The target is a GPP34 family phosphoprotein from Puniceicoccales.

Target sequence: MSLRFAEEILLLALDDKSGKLHALPEGSLNLAIAGGLIMELAFSNVIDTDDKSLQVLSREKMGDQLLDDVLAKIPEESPLSIQRALNAVTADIDTWKSRLFDELKERGILQQEEHRFLFVLKERRYPVIDDREEQEVKLRIREVVLDHEAIPDPRDVVVICLMNACDLSSVVFSEHELEQHRARIETIAKMDFVGQALSQAVNKIQQALLEVMAYSGM

Starting binder: MPRKRLGRYRLRILAQIAVRYMVQSGMTYDEFLEELRERIARRRRRGSSPSSEPSEPGEKLFEEIENLDPEELEQFLELFREAYEEFQRQ

Predicted starting complex, target first:
Amino acid sequence: MSLRFAEEILLLALDDKSGKLHALPEGSLNLAIAGGLIMELAFSNVIDTDDKSLQVLSREKMGDQLLDDVLAKIPEESPLSIQRALNAVTADIDTWKSRLFDELKERGILQQEEHRFLFVLKERRYPVIDDREEQEVKLRIREVVLDHEAIPDPRDVVVICLMNACDLSSVVFSEHELEQHRARIETIAKMDFVGQALSQAVNKIQQALLEVMAYSGM
Amino acid sequence: MPRKRLGRYRLRILAQIAVRYMVQSGMTYDEFLEELRERIARRRRRGSSPSSEPSEPGEKLFEEIENLDPEELEQFLELFREAYEEFQRQ
Repeated sequence: MSLRFAEEILLLALDDKSGKLHALPEGSLNLAIAGGLIMELAFSNVIDTDDKSLQVLSREKMGDQLLDDVLAKIPEESPLSIQRALNAVTADIDTWKSRLFDELKERGILQQEEHRFLFVLKERRYPVIDDREEQEVKLRIREVVLDHEAIPDPRDVVVICLMNACDLSSVVFSEHELEQHRARIETIAKMDFVGQALSQAVNKIQQALLEVMAYSGM
Repeated sequence: MPRKRLGRYRLRILAQIAVRYMVQSGMTYDEFLEELRERIARRRRRGSSPSSEPSEPGEKLFEEIENLDPEELEQFLELFREAYEEFQRQ
């Protein structure tokens, strides 16, 4: 069974052995997960978007409890900006992340470890116990990017857009490969207007963080 | 069960992919549309089954477009024209 966009991005973001998330720009992974959930809803045809707005098409149950619950958080107002949809989903991001990790654990892809100090939970980690799904995601991305004659399908476009927006390309490609293929990645990522709104949201958070760090002398 | 109709989001991505394929293949806009028309006509003669095996880079793309219902196809063609016009302005 294929993974959801959000699960594929989580697998790319995890260090397989430690079960910790790679060091990413603050908040970028959370936005990418929210974007991936919205994009999955759009692929399920319960929402639709144009370059500026989002519309809920159906509130009927999809048979996917997580996606049903995510859809319930999206306001039905019209017009609804893509940014406001991202904000609505991101408001419960810890809940969505926990449920996504639970599903990956239930499928035997990850396990859960807890690190405690003085009876207080300090950290949860998710070491990978079966890396086949992550390797398949990497292989699909590599086949489309490294062969410029390859034709991506729409799901490949979305995954590449999410990877690019949250700065995960170095997990999939060596520096040399990125030097050779960065323009190809950017061309593919631009095919997705929801992904453009996501990248703008990531950039806004990164700029705010840089301003805070400059003030504090970090 | 009938397949759910594809929304504008997914069709726009498909249109962007099609424009890139057309340009990369050296096809003109009119040549791409004629190829698509010929493929749809062949599909109607064979019924709804796709060809037995894709052998060229664009076969998967054309099969996906050929599988669109008439309303989806009309919307795809509008989005394809818009994507092509945008590409030409760059």

All structures and binding outcomes here are predictions from modelled complexes, not measurements.

## Variant 1: positions 13 and 21

Problem: How does a binder with I to F at position 13 and Y to W at position 21 fare against the starting design, our first reference?

Solution: It is predicted to fare far worse. In the reference's first helix, I13 rests against target P154, V157 and D192, and Y21 against target I151. The variant cannot be placed confidently on the target. Both substitutions add bulk, so crowding is plausible, but their effects cannot be separated.

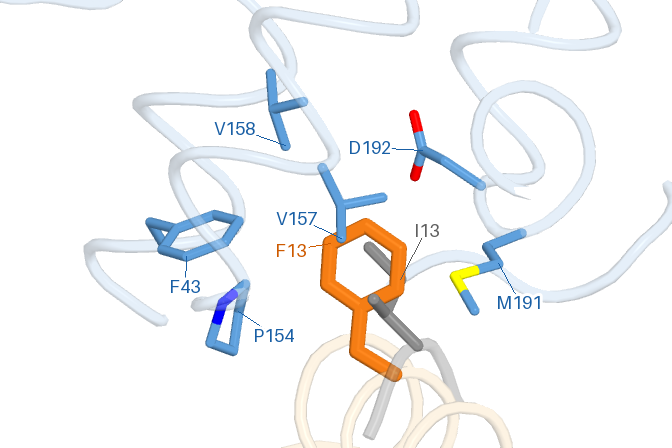
I to F at binder position 13 near target F43, P154, V157 and D192, with the old side chain gray, the new one orange and target residues blue. These views use one predicted model apiece and draw its polar contacts as dashes; the discussion ignores those that don't recur across predictions.

## Variant 2: positions 10 and 21

Problem: Do R to K at position 10 and Y to S at position 21 damage binding?

Solution: They do; predicted binding suffers badly. Binder R10 normally lies against target F43, and Y21 covers target I151, but no reliable pose emerges here. Lysine keeps the charge without arginine's flat tip, and serine gives up an entire ring, so either could cost packing surface.

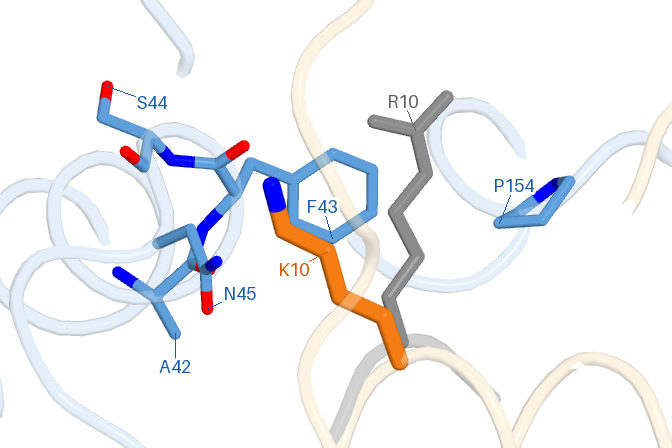
R to K at binder position 10, overlaid on the reference pose beside target F43, S44 and N45.

## Variant 3: positions 7 and 9

Problem: Categorise G to Q at position 7 with Y to L at position 9: affinity-enhancing, affinity-reducing or affinity-neutral?

Solution: Affinity-reducing, by prediction. Binder Y9, early in the first helix, nestles among target M39, A42, F43 and V194, hydrogen bonding to D192 and, through its backbone, to D48. Leucine, with no ring or hydroxyl, meets only target F43 and P154 in a shifted pose. In the preceding loop, Q7 loses G7's backbone hydrogen bond to target N45. Binder R5 gains a salt bridge to target D48, apparently too little compensation.

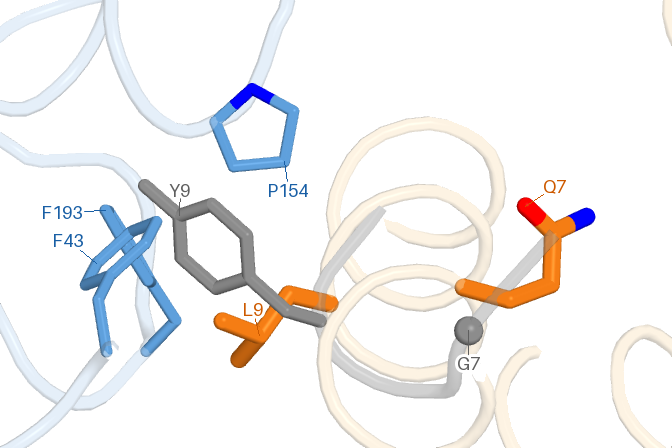
Y to L at binder position 9 and G to Q at position 7, with the old binder overlaid on the new pose near target F43, P154 and F193.

## Variant 4: positions 9 and 16

Problem: Which way do Y to R at position 9 and Q to N at position 16 shift affinity?

Solution: Downward; predicted affinity drops steeply. The binder has no dependable placement. Arginine brings a positive charge to the largely nonpolar patch that Y9 fills, while asparagine shortens a first-helix side chain that touches target M191. Losing the tyrosine looks more disruptive, though this pair alone cannot prove it.

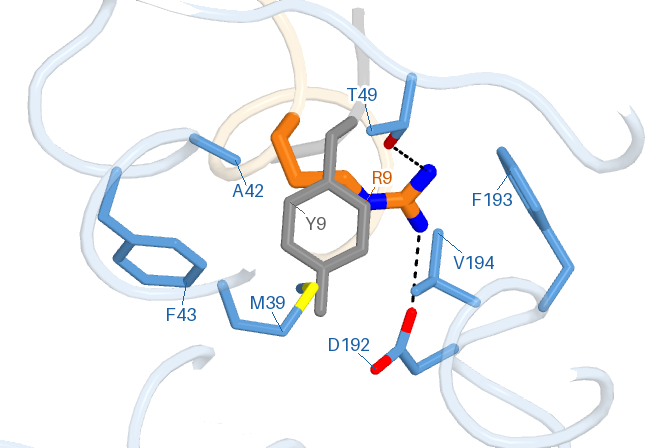
Y to R at binder position 9 among target M39, A42, F43, D192 and V194.

## Variant 5: positions 6 and 9

Problem: How does the variant with L to I at position 6 and Y to K at position 9 compare with the reference?

Solution: It fares far worse in the prediction. Binder L6, in a loop, only grazes target N45, and isoleucine is chemically similar. The variant's pose is uncertain, but suspicion falls on lysine, whose flexible, charged chain is a poor stand-in for a ring against target M39 and F43.

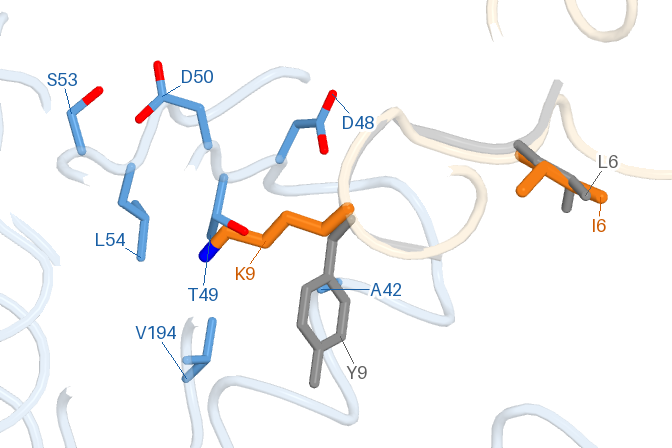
Y to K at binder position 9 and L to I at position 6, overlaid on the reference pose near target A42, D48, T49 and V194.

## Variant 6: positions 6 and 13

Problem: Assess whether L to T at position 6 and I to E at position 13 harm binding.

Solution: They do; computed binding suffers greatly. No convincing complex forms. Threonine alters a marginal loop contact, whereas glutamate puts a negative charge where binder I13 meets target P154, V157 and the acidic D192. Charge burial and repulsion are plausible causes, although glutamate is not tested alone.

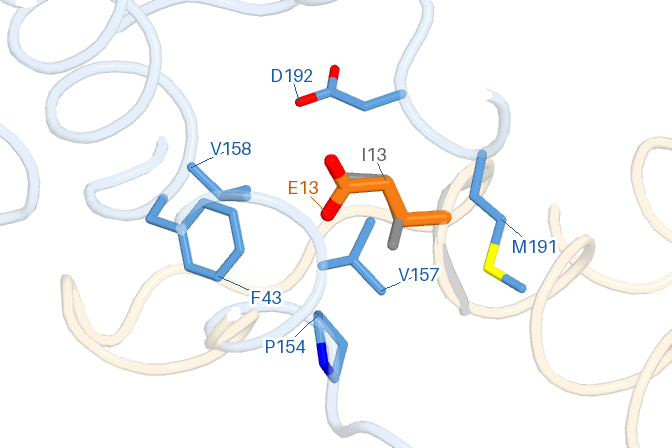
I to E at binder position 13, overlaid on the reference pose beside target P154, V157 and D192.

## Variant 7: positions 7 and 17

Problem: Is G to Y at position 7 with I to W at position 17 affinity-enhancing, affinity-reducing or affinity-neutral?

Solution: Strongly affinity-reducing, as modelled. In the reference, binder G7 hydrogen bonds to target N45, and I17 on the first helix fits against target P152, P154 and V157. Tyrosine may restrict the loop and tryptophan may overfill that patch, but there is no trustworthy pose to check.

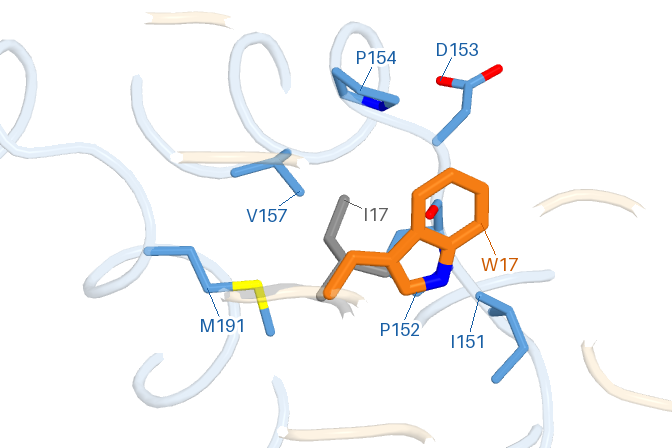
I to W at binder position 17, overlaid on the reference pose near target P152, P154 and V157.

## Variant 8: positions 14 and 16

Problem: Predict how L to Y at position 14 and Q to N at position 16 shift affinity.

Solution: Upward; affinity is expected to rise. On the first helix, L14 only brushes target P154, whereas Y14 settles against it, as aromatic rings often do with proline. Binder N16 keeps the contact with target M191 and adds a hydrogen bond to its backbone. Binder K4 also reaches target N45, and R10 bonds to the backbone of target F43.

Either substitution could be responsible, and both carry forward as the new reference. Since N16 is acceptable here, R9 becomes the likelier culprit in variant 4.

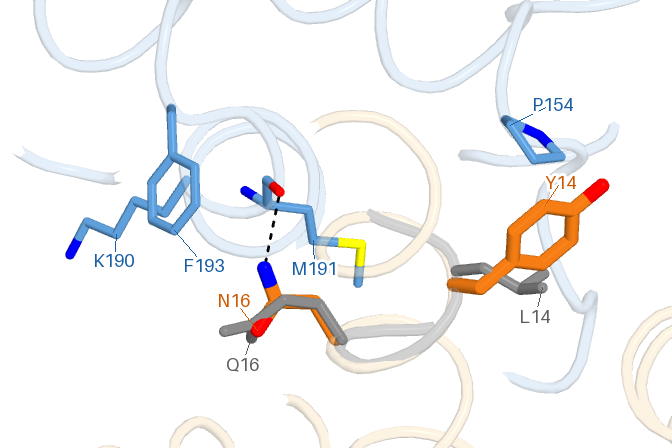
Q to N at binder position 16 and L to Y at position 14, with target P154 and M191.

## Variant 9: positions 12 and 70

Problem: How does R to Q at position 12 with P to D at position 70 fare against the new reference?

Solution: About equally, by prediction. Binder R12, on the first helix, leans on target F193. Glutamine keeps that contact, touches target D192 and hydrogen bonds to the backbone of M191, without evident benefit. Binder position 70, in the fourth helix, has no lasting target contact in either form. Neither substitution is kept.

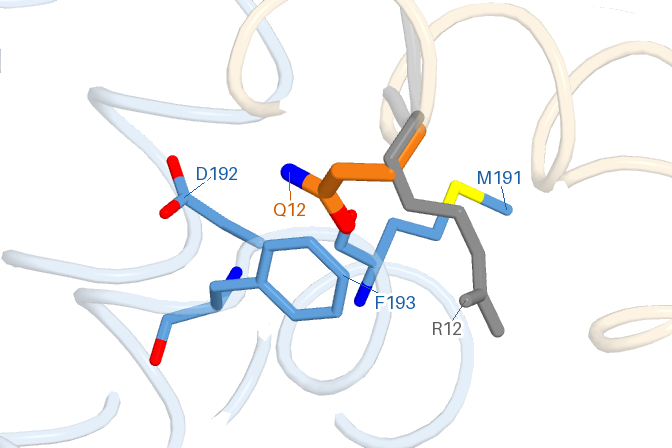
R to Q at binder position 12 beside target M191, D192 and F193.

## Variant 10: positions 12 and 14

Problem: Do R to M at position 12 and Y to I at position 14 damage binding?

Solution: They don't; predicted binding improves. Methionine, whose nonpolar chain suits an aromatic neighbour, takes over the contact with target F193, while I14 largely gives up tyrosine's contact with target P154. Elsewhere, binder R8 gains a salt bridge to target D48, Y9 reaches target V158, and R5 makes a backbone hydrogen bond to target N45. Binder R8 and Y9 lose their backbone bonds to target D48.

These trades point to no single cause. Both substitutions enter the reference.

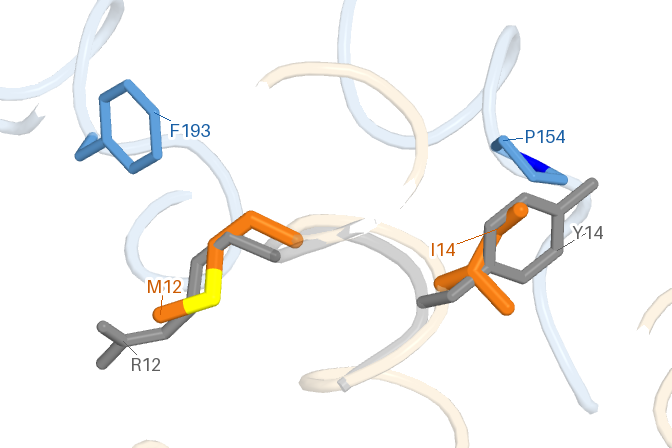
R to M at binder position 12 and Y to I at position 14, with target P154 and F193.

## Variant 11: positions 8 and 17

Problem: Categorise the effect on affinity of R to I at position 8 with I to V at position 17.

Solution: Strongly affinity-reducing, in the model. Near the start of the first helix, uncharged I8 loses R8's salt bridge to target D48 and its contact with D50. The smaller V17 touches target I151 instead of P152, P154 and V157. The binder shifts, and its Y9 loses target A42, F193 and V194. Either substitution may have loosened the helix's seating.

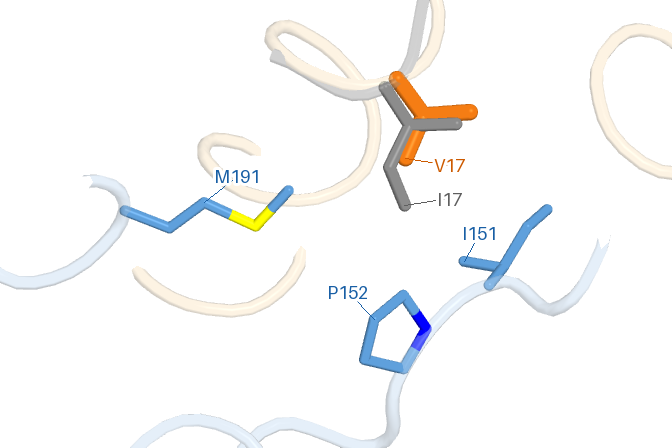
I to V at binder position 17, with the old binder overlaid on the new pose near target I151, P152 and M191.

## Variant 12: positions 12 and 55

Problem: Which way do M to Q at position 12 and S to T at position 55 move affinity?

Solution: Neither way; predicted affinity is about unchanged. Like methionine, glutamine lies against target F193, and it adds a hydrogen bond to that residue's backbone. Binder position 55 sits in a loop with no consistent target contact before or after. The reference stands.

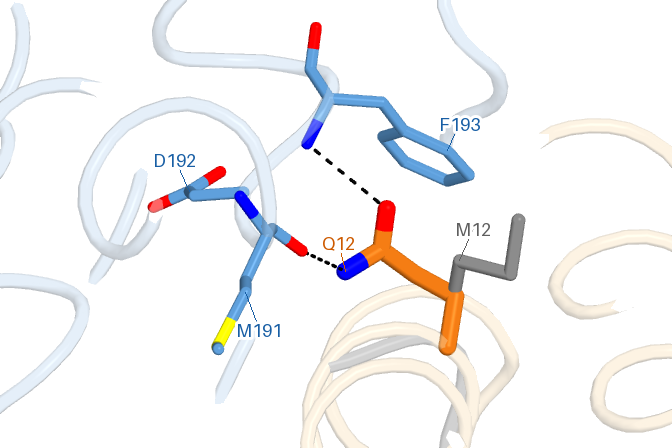
M to Q at binder position 12 beside target M191, D192 and F193.

## Variant 13: positions 12 and 57

Problem: How does M to Q at position 12 fare when paired with P to A at position 57?

Solution: It is predicted to roughly match the reference. Binder Q12 retains target F193, this time bonding to the backbone of M191. Loop residue A57 reaches target I151, where proline had no stable contact, and binder I14 closes on target P154. The added contacts bring no clear gain, so neither substitution stays.

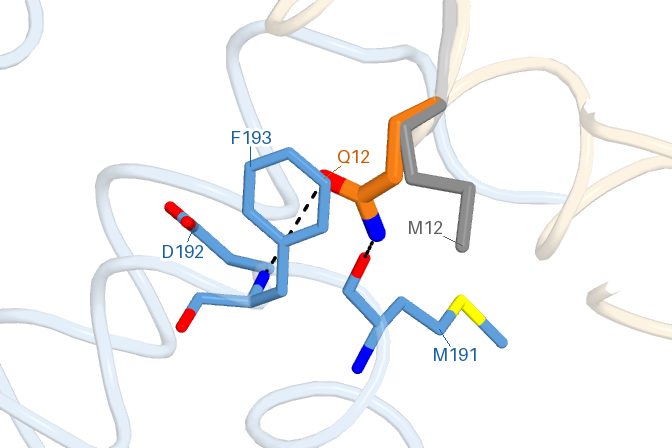
M to Q at binder position 12, shown with target M191, D192 and F193.

## Variant 14: positions 4 and 60

Problem: Assess whether K to P at position 4 and K to R at position 60 harm binding.

Solution: They don't; computed binding is stable. Binder K4, in the opening loop, only skims target S44, so proline has little to lose. Position 60, in the binder's third helix, makes no sustained contact with either side chain. The reference is unchanged.

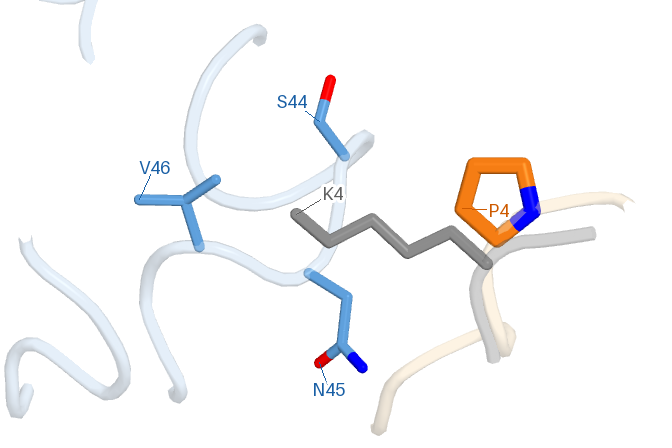
K to P at binder position 4 near target S44, N45 and V46.

## Variant 15: positions 12 and 24

Problem: Is M to Q at position 12 with Q to R at position 24 affinity-enhancing, affinity-reducing or affinity-neutral?

Solution: Affinity-neutral, by prediction. Binder Q12 again preserves the contact with target F193. Farther along the first helix, R24 only grazes target H148 and E149, much as glutamine does, and forms no salt bridge with that glutamate. Neither substitution is adopted.

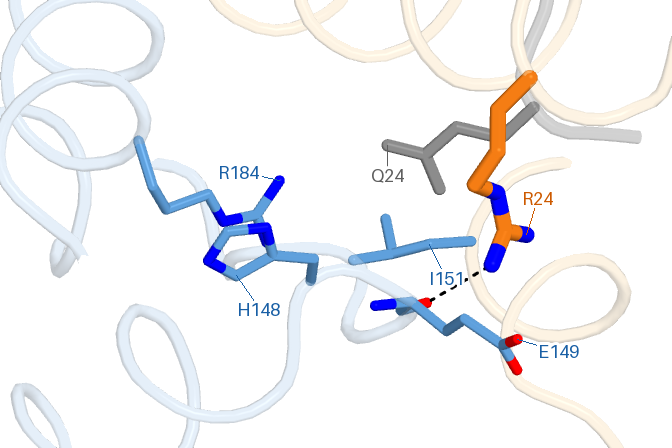
Q to R at binder position 24 near target H148, E149, I151 and R184.

## Variant 16: positions 13 and 64

Problem: Predict how I to Q at position 13 and E to Y at position 64 shift affinity.

Solution: Downward; modelled affinity falls sharply. Binder Q13 still meets target P154 and V157, adds F43, and hydrogen bonds to D192 and the backbone of P154. In the third helix, Y64 bonds to target D153 and presses on P154, which glutamate hardly reached. However, binder R8 trades its salt bridge with target D48 for a backbone bond, and Y9 loses target M39.

The local gains don't explain the drop. Burying a polar amide may cost more than its bonds repay, though Y64 could also contribute. The reference holds.

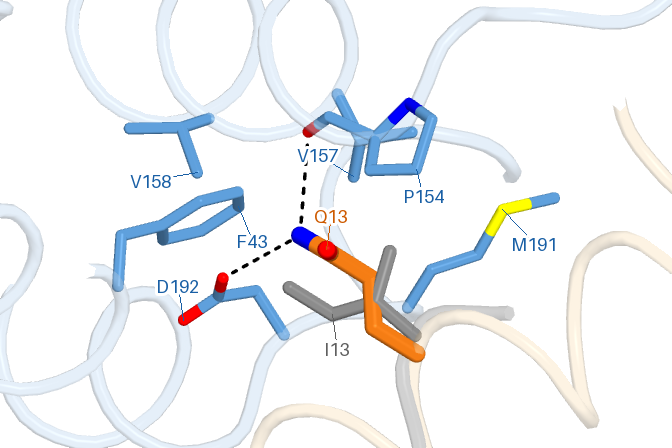
I to Q at binder position 13 among target F43, P154, V157 and D192.

## Variant 17: positions 4 and 58

Problem: How does K to R at position 4 with G to P at position 58 fare against the reference?

Solution: About equally, as computed. Where lysine skims target S44, binder R4 bonds to its backbone and lies along S44, N45 and V46. Loop residue P58, like glycine, only brushes target I151. Binder K60 gains a salt bridge to target D153, but such peripheral contacts seem to add little, and neither substitution is kept.

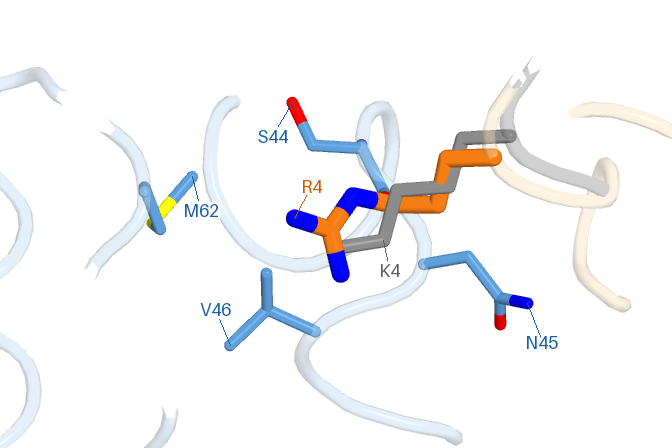
K to R at binder position 4 near target S44, N45 and V46.

## What this target wants

The best design is variant 10, predicted to bind far better than the start. Its net substitutions are R to M at position 12, L to I at position 14 and Q to N at position 16.

Final binder: MPRKRLGRYRLMIIANIAVRYMVQSGMTYDEFLEELRERIARRRRRGSSPSSEPSEPGEKLFEEIENLDPEELEQFLELFREAYEEFQRQ

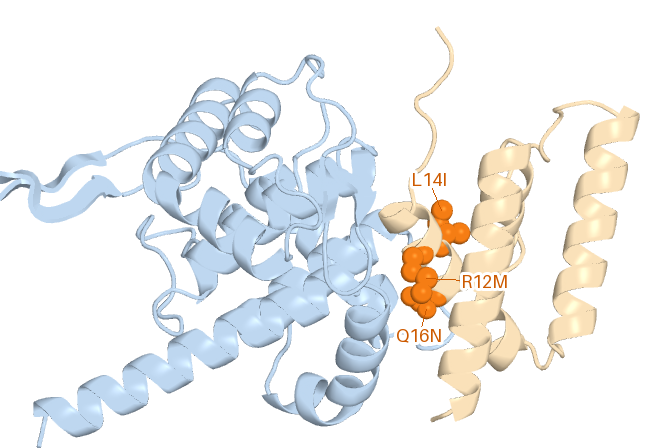
The final complex, with the target pale blue, the binder pale orange and side chains that differ from the start as orange spheres.

The predictions favor an interface carried by the binder's first helix, though paired substitutions make each residue's role an inference. At its centre, they favor tyrosine at position 9, to pack among target M39, F43 and V194 and bond to D192, and medium-sized, nonpolar isoleucines at positions 13 and 17 against target P154 and V157.

Around that core, the favored design has positive R8 beside target D48, the short amide of N16 at target M191, and aromatic Y21 on target I151. Binder R10 and R20 add packing on target F43 and M191, respectively. Position 12 accepts methionine or glutamine against target F193, and position 14 needs no ring.

The predictions argue against leucine or positive charges at binder position 9, bulky or polar residues at 13, and size changes at 17 or 21. Extra contacts from the loops bring no clear predicted gain.